User: The target is a helix-turn-helix transcriptional regulator from Eubacteriales: MGKELQKRKERRGNTLHVDVNRLKGKTVERGMTGEEMAKELGISQSTYYRKLGSGGVTFTLAQTFKIADILNLSESERIAIFFAD

The starting nanobody, numbered sequentially, is: QVQLVESGGGLVQAGGSLRLSCAASGFTGSIVGDWWYRQAPGKEREWVAAIMKRSGRTWYADSVKGRFTISRDNAKNTVYLQMNSLKPEDTAVYYCNVVERTGPSEFEEYWGQGTQVTVSA

Computed backbone of the complex, before any changes:
């Protein structure tokens, strides 16, 4: 019972539409590596690369704000990356 | 402790309107953005609308554009979803999500318990 409810909440990340290539491009533009991004986010390197490899849909909304701070993204850039059409 | 309380759900006939509210309390940092999501039975949760607190800028899923409007009352820390021209496919539990900045590089997200919206044919 509890695990099924928890799984439902954890799947909410499916609602992001992430332009992973644009995220990677901004990361390089700011002189950051994926390893440094993972460190700043407080997650493992493998977790970060797994999230990217899965199309970015497993990032939490809180993580998207932290990424925006790390990369100094404008609001327009944040929407273009995490709510891509 | 942060709490989000959704309200305003209910039963409405197709073509009708509802206004959802999400009142946030108990935060110690500042809210940076608000989202509405919905989840119909047996389906994955989907994004509906977003509003950024600082700019007031809004974004909508294509399925609700032109029918739904998200807004925010900063004095009350309350976000609203005005839902017009409701359709049976809008039937779902609606959840609000709030992101709080809790420190210079720290963010937390919070989810409400949800409010049921049922649109009858």

Advisor: Every structure and change in binding discussed here is computed, not measured.

User: The first round is G33T/R54A/R101Y. Binder G33 grazes target F65, R54 has no stable contact, and R101 forms a salt bridge with target D69. What happens?

Advisor: Predicted binding is weaker, so the starting design remains the current lead. The variant has no reliable pose. Losing the salt bridge may matter, but the replacements cannot be judged separately.

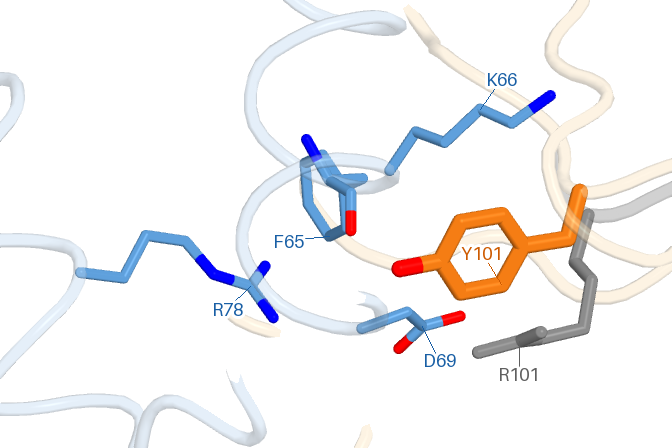
R101Y overlaid on the earlier pose, with the old side chain gray, the new one orange, and target F65, K66, D69 and R78 blue. In every panel, a dashed line is a polar contact in that particular model; only those that persist from model to model count as bonds in the text.

User: What about V32I? This CDR1 valine rests against target F65.

Advisor: The modelled interaction gets weaker, and the placement becomes uncertain. There may be little room for an extra methyl group.

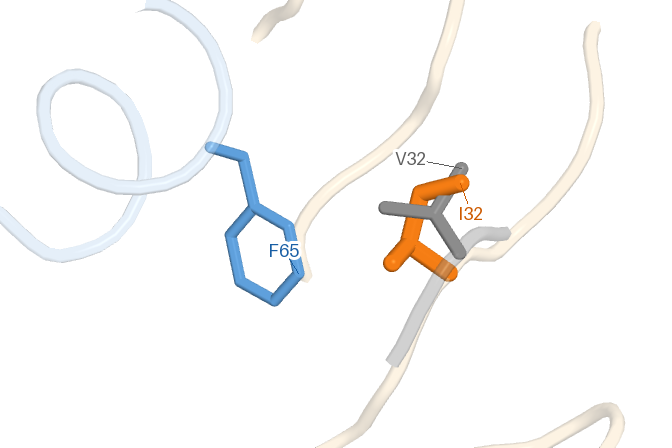
V32I beside target F65.

User: And F107R, where the CDR3 phenylalanine lies against target A62, F65, K66 and D69?

Advisor: It is predicted to bind more weakly, with no dependable pose. Arginine probably covers this helix less well than a ring, and target K66 could repel it.

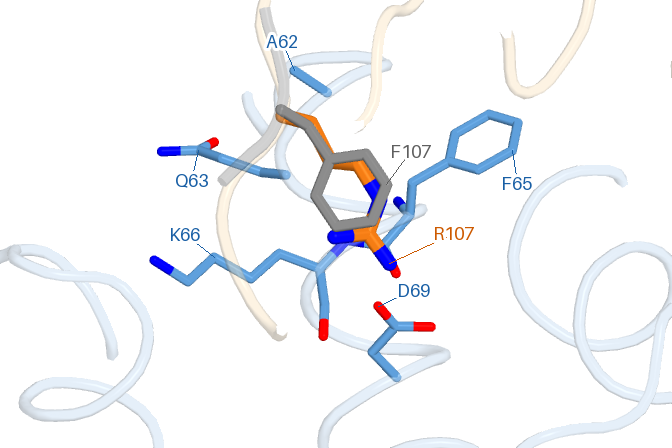
F107R overlaid on the earlier pose, with target A62, Q63, F65, K66 and D69.

User: How does R57L/S105W fare? R57 hydrogen-bonds to target S76, and S105 has a backbone hydrogen bond to target K66.

Advisor: Predicted binding is reduced. The complex is too uncertain to show new contacts, and either replacement could be responsible.

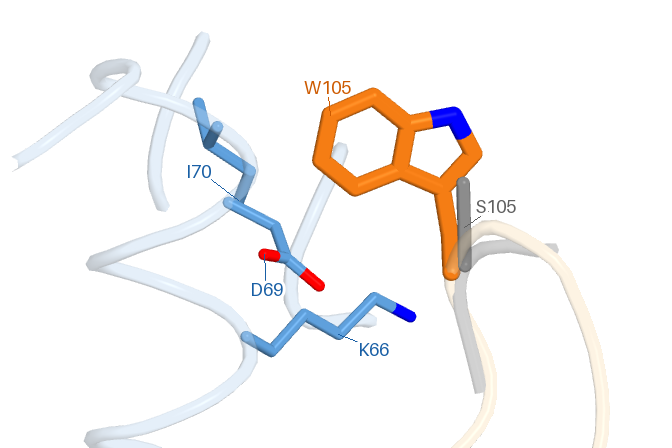
S105W near target K66, D69 and I70.

User: What about S55N/R57N/N97R? S55 and R57 hydrogen-bond to target E75 and S76 respectively, while N97 touches target L61.

Advisor: Predicted binding is weaker, and no clear pose emerges. A long, charged arginine may suit hydrophobic L61 poorly, though disturbed hydrogen bonds could also contribute.

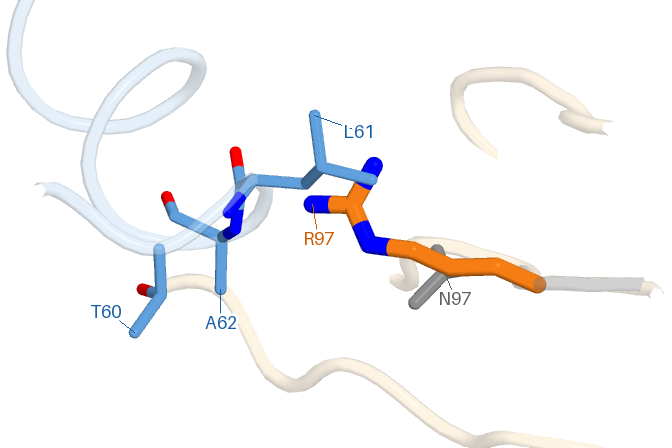
N97R overlaid on the earlier pose, with target T60, L61 and A62.

User: And R101G alone, at the salt bridge to target D69?

Advisor: The modelled interaction gets weaker, without a reliable placement. This isolated replacement suggests that the charge pair matters, although glycine may also loosen CDR3.

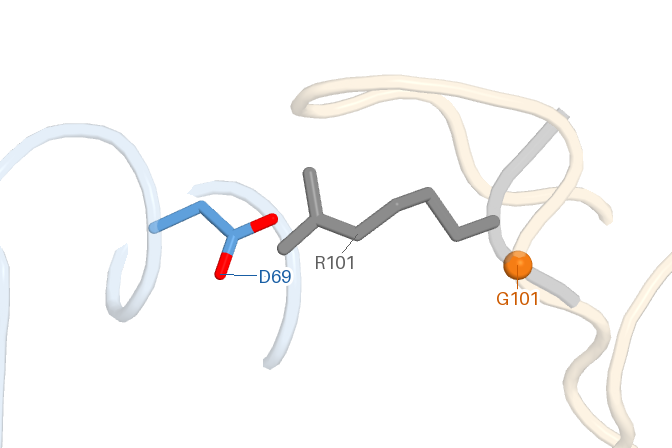
R101G beside target D69.

User: Next is N97V/V99L in CDR3. N97 contacts target L61, and V99 contacts target L61 and F65.

Advisor: This variant is predicted to bind more tightly and becomes the current lead. V97 only brushes L61, while L99 reaches target A62 as well as L61 and F65. Binder Y37 loses contact with target T15. Together, the replacements probably match this hydrophobic patch better.

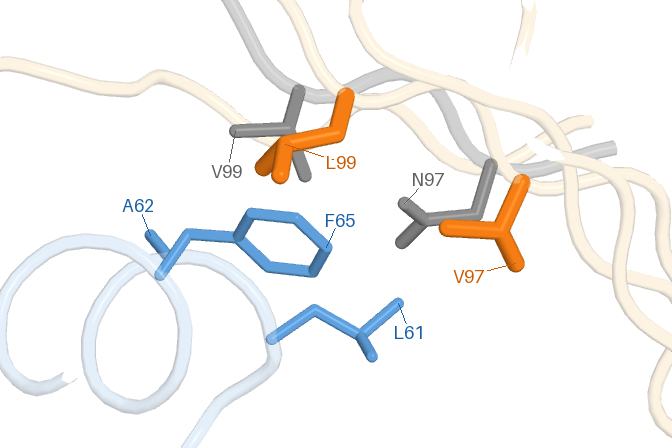
N97V/V99L with target L61, A62 and F65.

User: On that lead, what does M52Y/V97L/E106D do? M52 contacts target F65, V97 brushes target L61, and E106 forms a salt bridge with target K66.

Advisor: Predicted binding is reduced. Y52 meets target F65 and E75, and L97 sits against L61, but D106 scarcely reaches K66. The shorter acid's lost salt bridge may outweigh the added packing, or the larger residues may fit less comfortably.

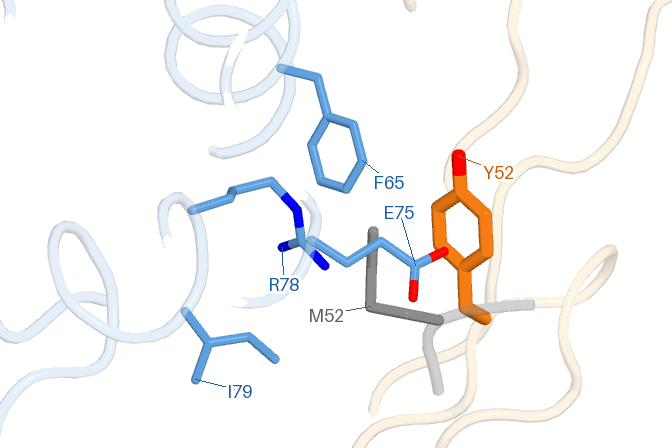
M52Y with target F65, E75, R78 and I79.

User: What about V97F/F107N? V97 lightly touches target L61, and F107 covers target A62, F65, K66 and D69.

Advisor: The modelled interaction gets much weaker, leaving no trustworthy pose. Removing the ring at 107 is a plausible cause, as with F107R, and F97 may add crowding.

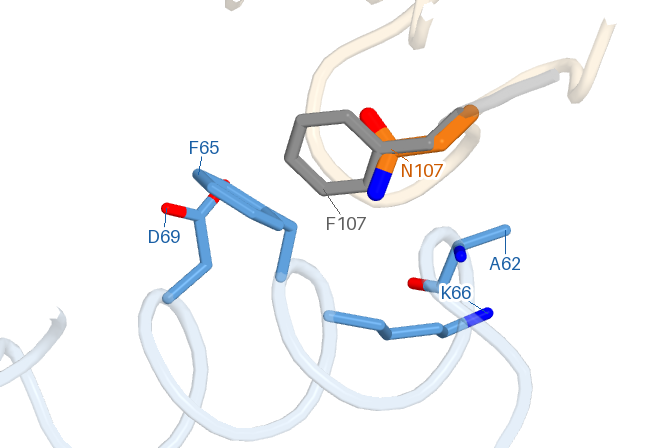
F107N overlaid on the earlier pose, with target A62, F65, K66 and D69.

User: And L99E, where leucine sits against target L61, A62 and F65?

Advisor: It is predicted to bind more weakly. Its placement is unresolved, but burying a carboxylate among those nonpolar residues would probably be costly.

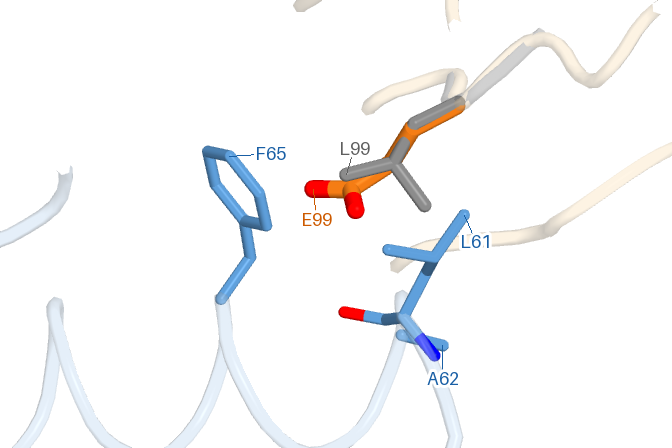
L99E overlaid on the earlier pose, with target L61, A62 and F65.

User: How about W35L? This CDR1 tryptophan spans target L61, F65 and F83.

Advisor: Predicted binding is greatly reduced, and the binder cannot be placed reliably. Leucine is hydrophobic too, but likely too small to replace the broad indole ring.

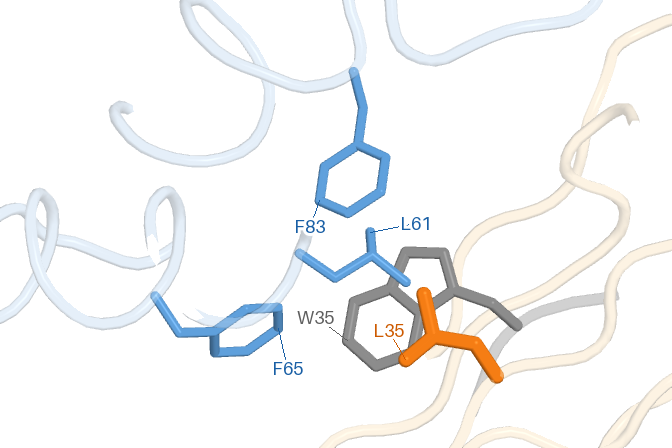
W35L with target L61, F65 and F83.

User: Next is M52L/S105Y/F107Y. In the current lead, M52 touches target F65, S105 hydrogen-bonds to target D69, and F107 covers target A62, F65, K66 and D69.

Advisor: Predicted binding is improved, making this the current lead. Y107 keeps the ring's contacts and adds a hydrogen bond to D69. Y105 lies against target D69 and I70, while L52 grazes target F65 and F83. The tyrosines may more than repay the loss of binder E106's salt bridge to K66, though no replacement is tested alone.

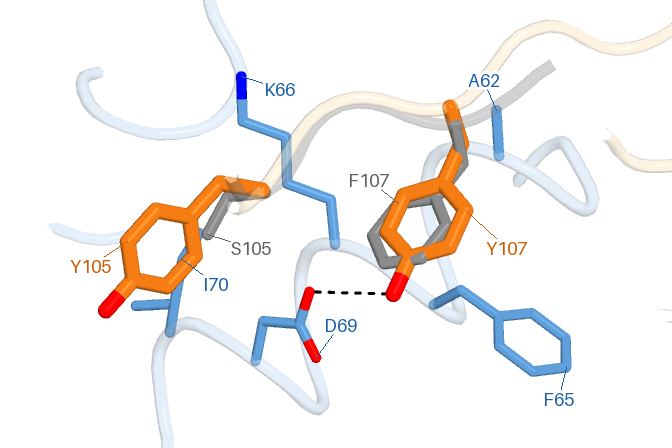
S105Y/F107Y with target A62, F65, K66, D69 and I70.

User: What does T102L do, at a CDR3 position without a consistent target contact?

Advisor: The modelled interaction gets stronger, so L102 joins the current lead. It has no consistent contact either, but the pose shifts. Binder Y105 gains a backbone hydrogen bond to target D69, R45 approaches the like-charged target R11, and E109 loses its packing against target L61. The effect may come through loop shape, as the contacts do not clearly explain it.

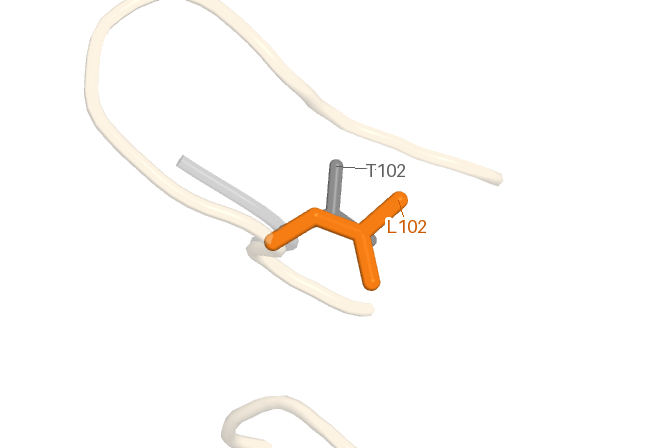
T102L, with the old binder overlaid on the new pose and no target residue close enough to draw.

User: And L52F/P104L? L52 grazes target F65 and F83, and P104 just reaches target D69.

Advisor: Predicted binding is weaker. F52 presses against F65 and F83, L104 meets D69, and binder R45 is no longer near target R11. These seemingly helpful changes do not explain the result, though losing proline's rigidity might.

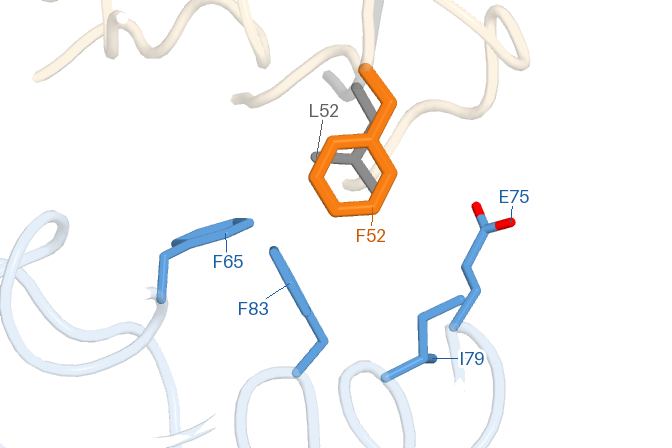
L52F with target F65, E75, I79 and F83.

User: What about L52Q/Y107H? L52 skims target F65 and F83, while Y107 covers target A62, F65, K66 and D69, hydrogen-bonding to D69.

Advisor: This variant is predicted to bind far more weakly and has no settled pose. Histidine's smaller ring may cover the helix poorly, and polar glutamine may be ill suited to the target phenylalanines.

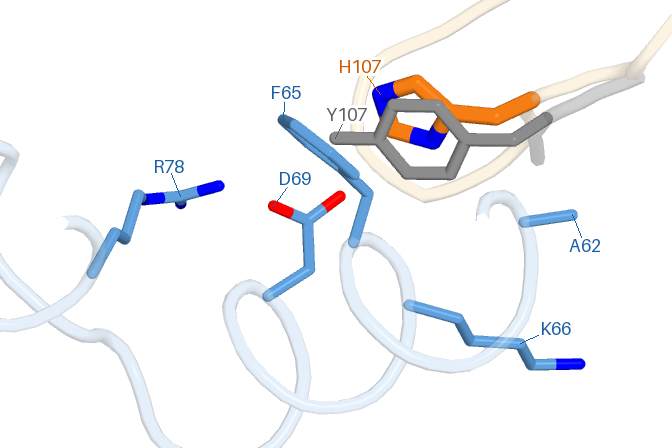
Y107H overlaid on the earlier pose, with target A62, F65, K66, D69 and R78.

User: How does W35M fare? W35 now contacts target L61 and F65.

Advisor: Predicted binding is much weaker. M35 touches target L16 and L61 but loses F65. Together with W35L, this suggests that the site needs a broad aromatic surface.

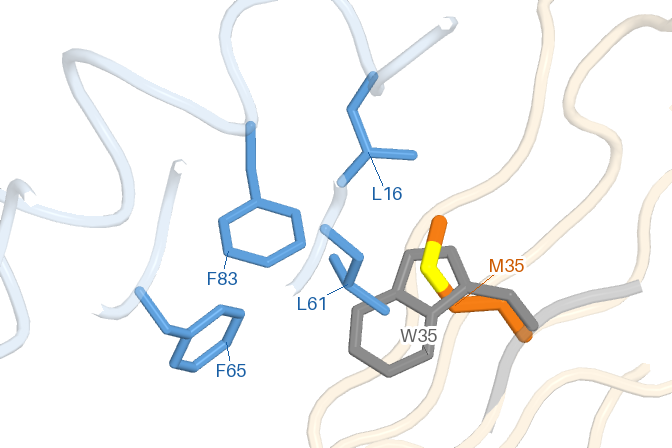
W35M with target L16, L61, F65 and F83.

User: And P104G/Y105N? P104 brushes target D69, while Y105 lies against target D69 and I70, with a backbone hydrogen bond to D69.

Advisor: The modelled interaction gets weaker. G104 still brushes D69, and N105 meets target K66 and D69 but loses I70 and the hydrogen bond. Binder E106 regains its salt bridge to K66, and R45 leaves target R11. Lost tyrosine contacts or a floppier loop may outweigh those changes.

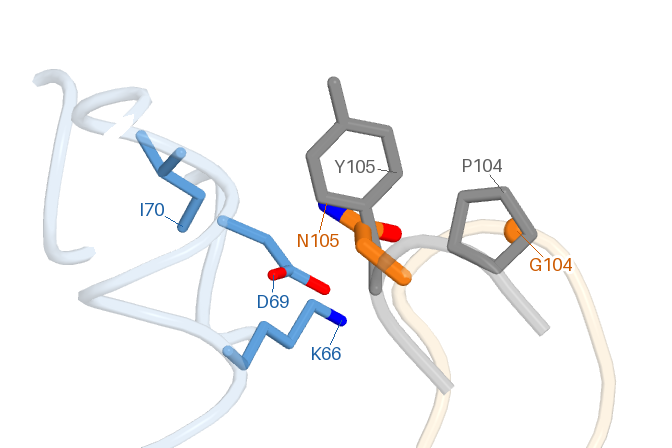
P104G/Y105N with target K66, D69 and I70.

User: Which design comes out best overall?

Advisor: The one carrying M52L/N97V/V99L/T102L/S105Y/F107Y. It is predicted to bind far more tightly than the start, with moderate confidence in its interface: QVQLVESGGGLVQAGGSLRLSCAASGFTGSIVGDWWYRQAPGKEREWVAAILKRSGRTWYADSVKGRFTISRDNAKNTVYLQMNSLKPEDTAVYYCVVLERLGPYEYEEYWGQGTQVTVSA

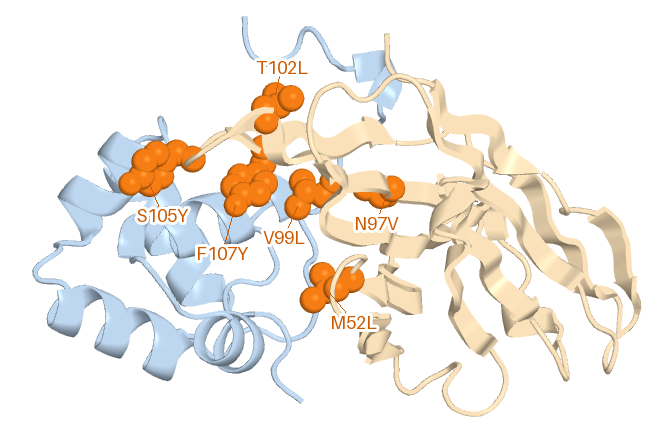
The final complex, with the target pale blue, the binder pale orange, and side chains that differ from the start as orange spheres.

User: What does this target want from a binder?

Advisor: The predictions favor hydrophobic cover over target L61, A62 and F65, from tryptophan at binder position 35, leucine at 99 and compact valines at 32 and 97. Further along that helix, they favor arginine at 101 to pair with target D69, a large aromatic ring at 107, and tyrosine at 105 to reach target I70. Around this core, binder E109 hydrogen-bonds to the backbone of target L61 and A62, and binder W59 covers target I79 and F83. Leucine at 102 appears to help indirectly, while support for binder L52, V97, P104 and Y105 comes only from combined replacements.

They disfavor shrinking W35, putting charge into the hydrophobic patch, removing R101, or placing a smaller polar or charged residue at 107. Extra contact alone does not guarantee stronger predicted binding, as the variants with aromatic rings at 52 show.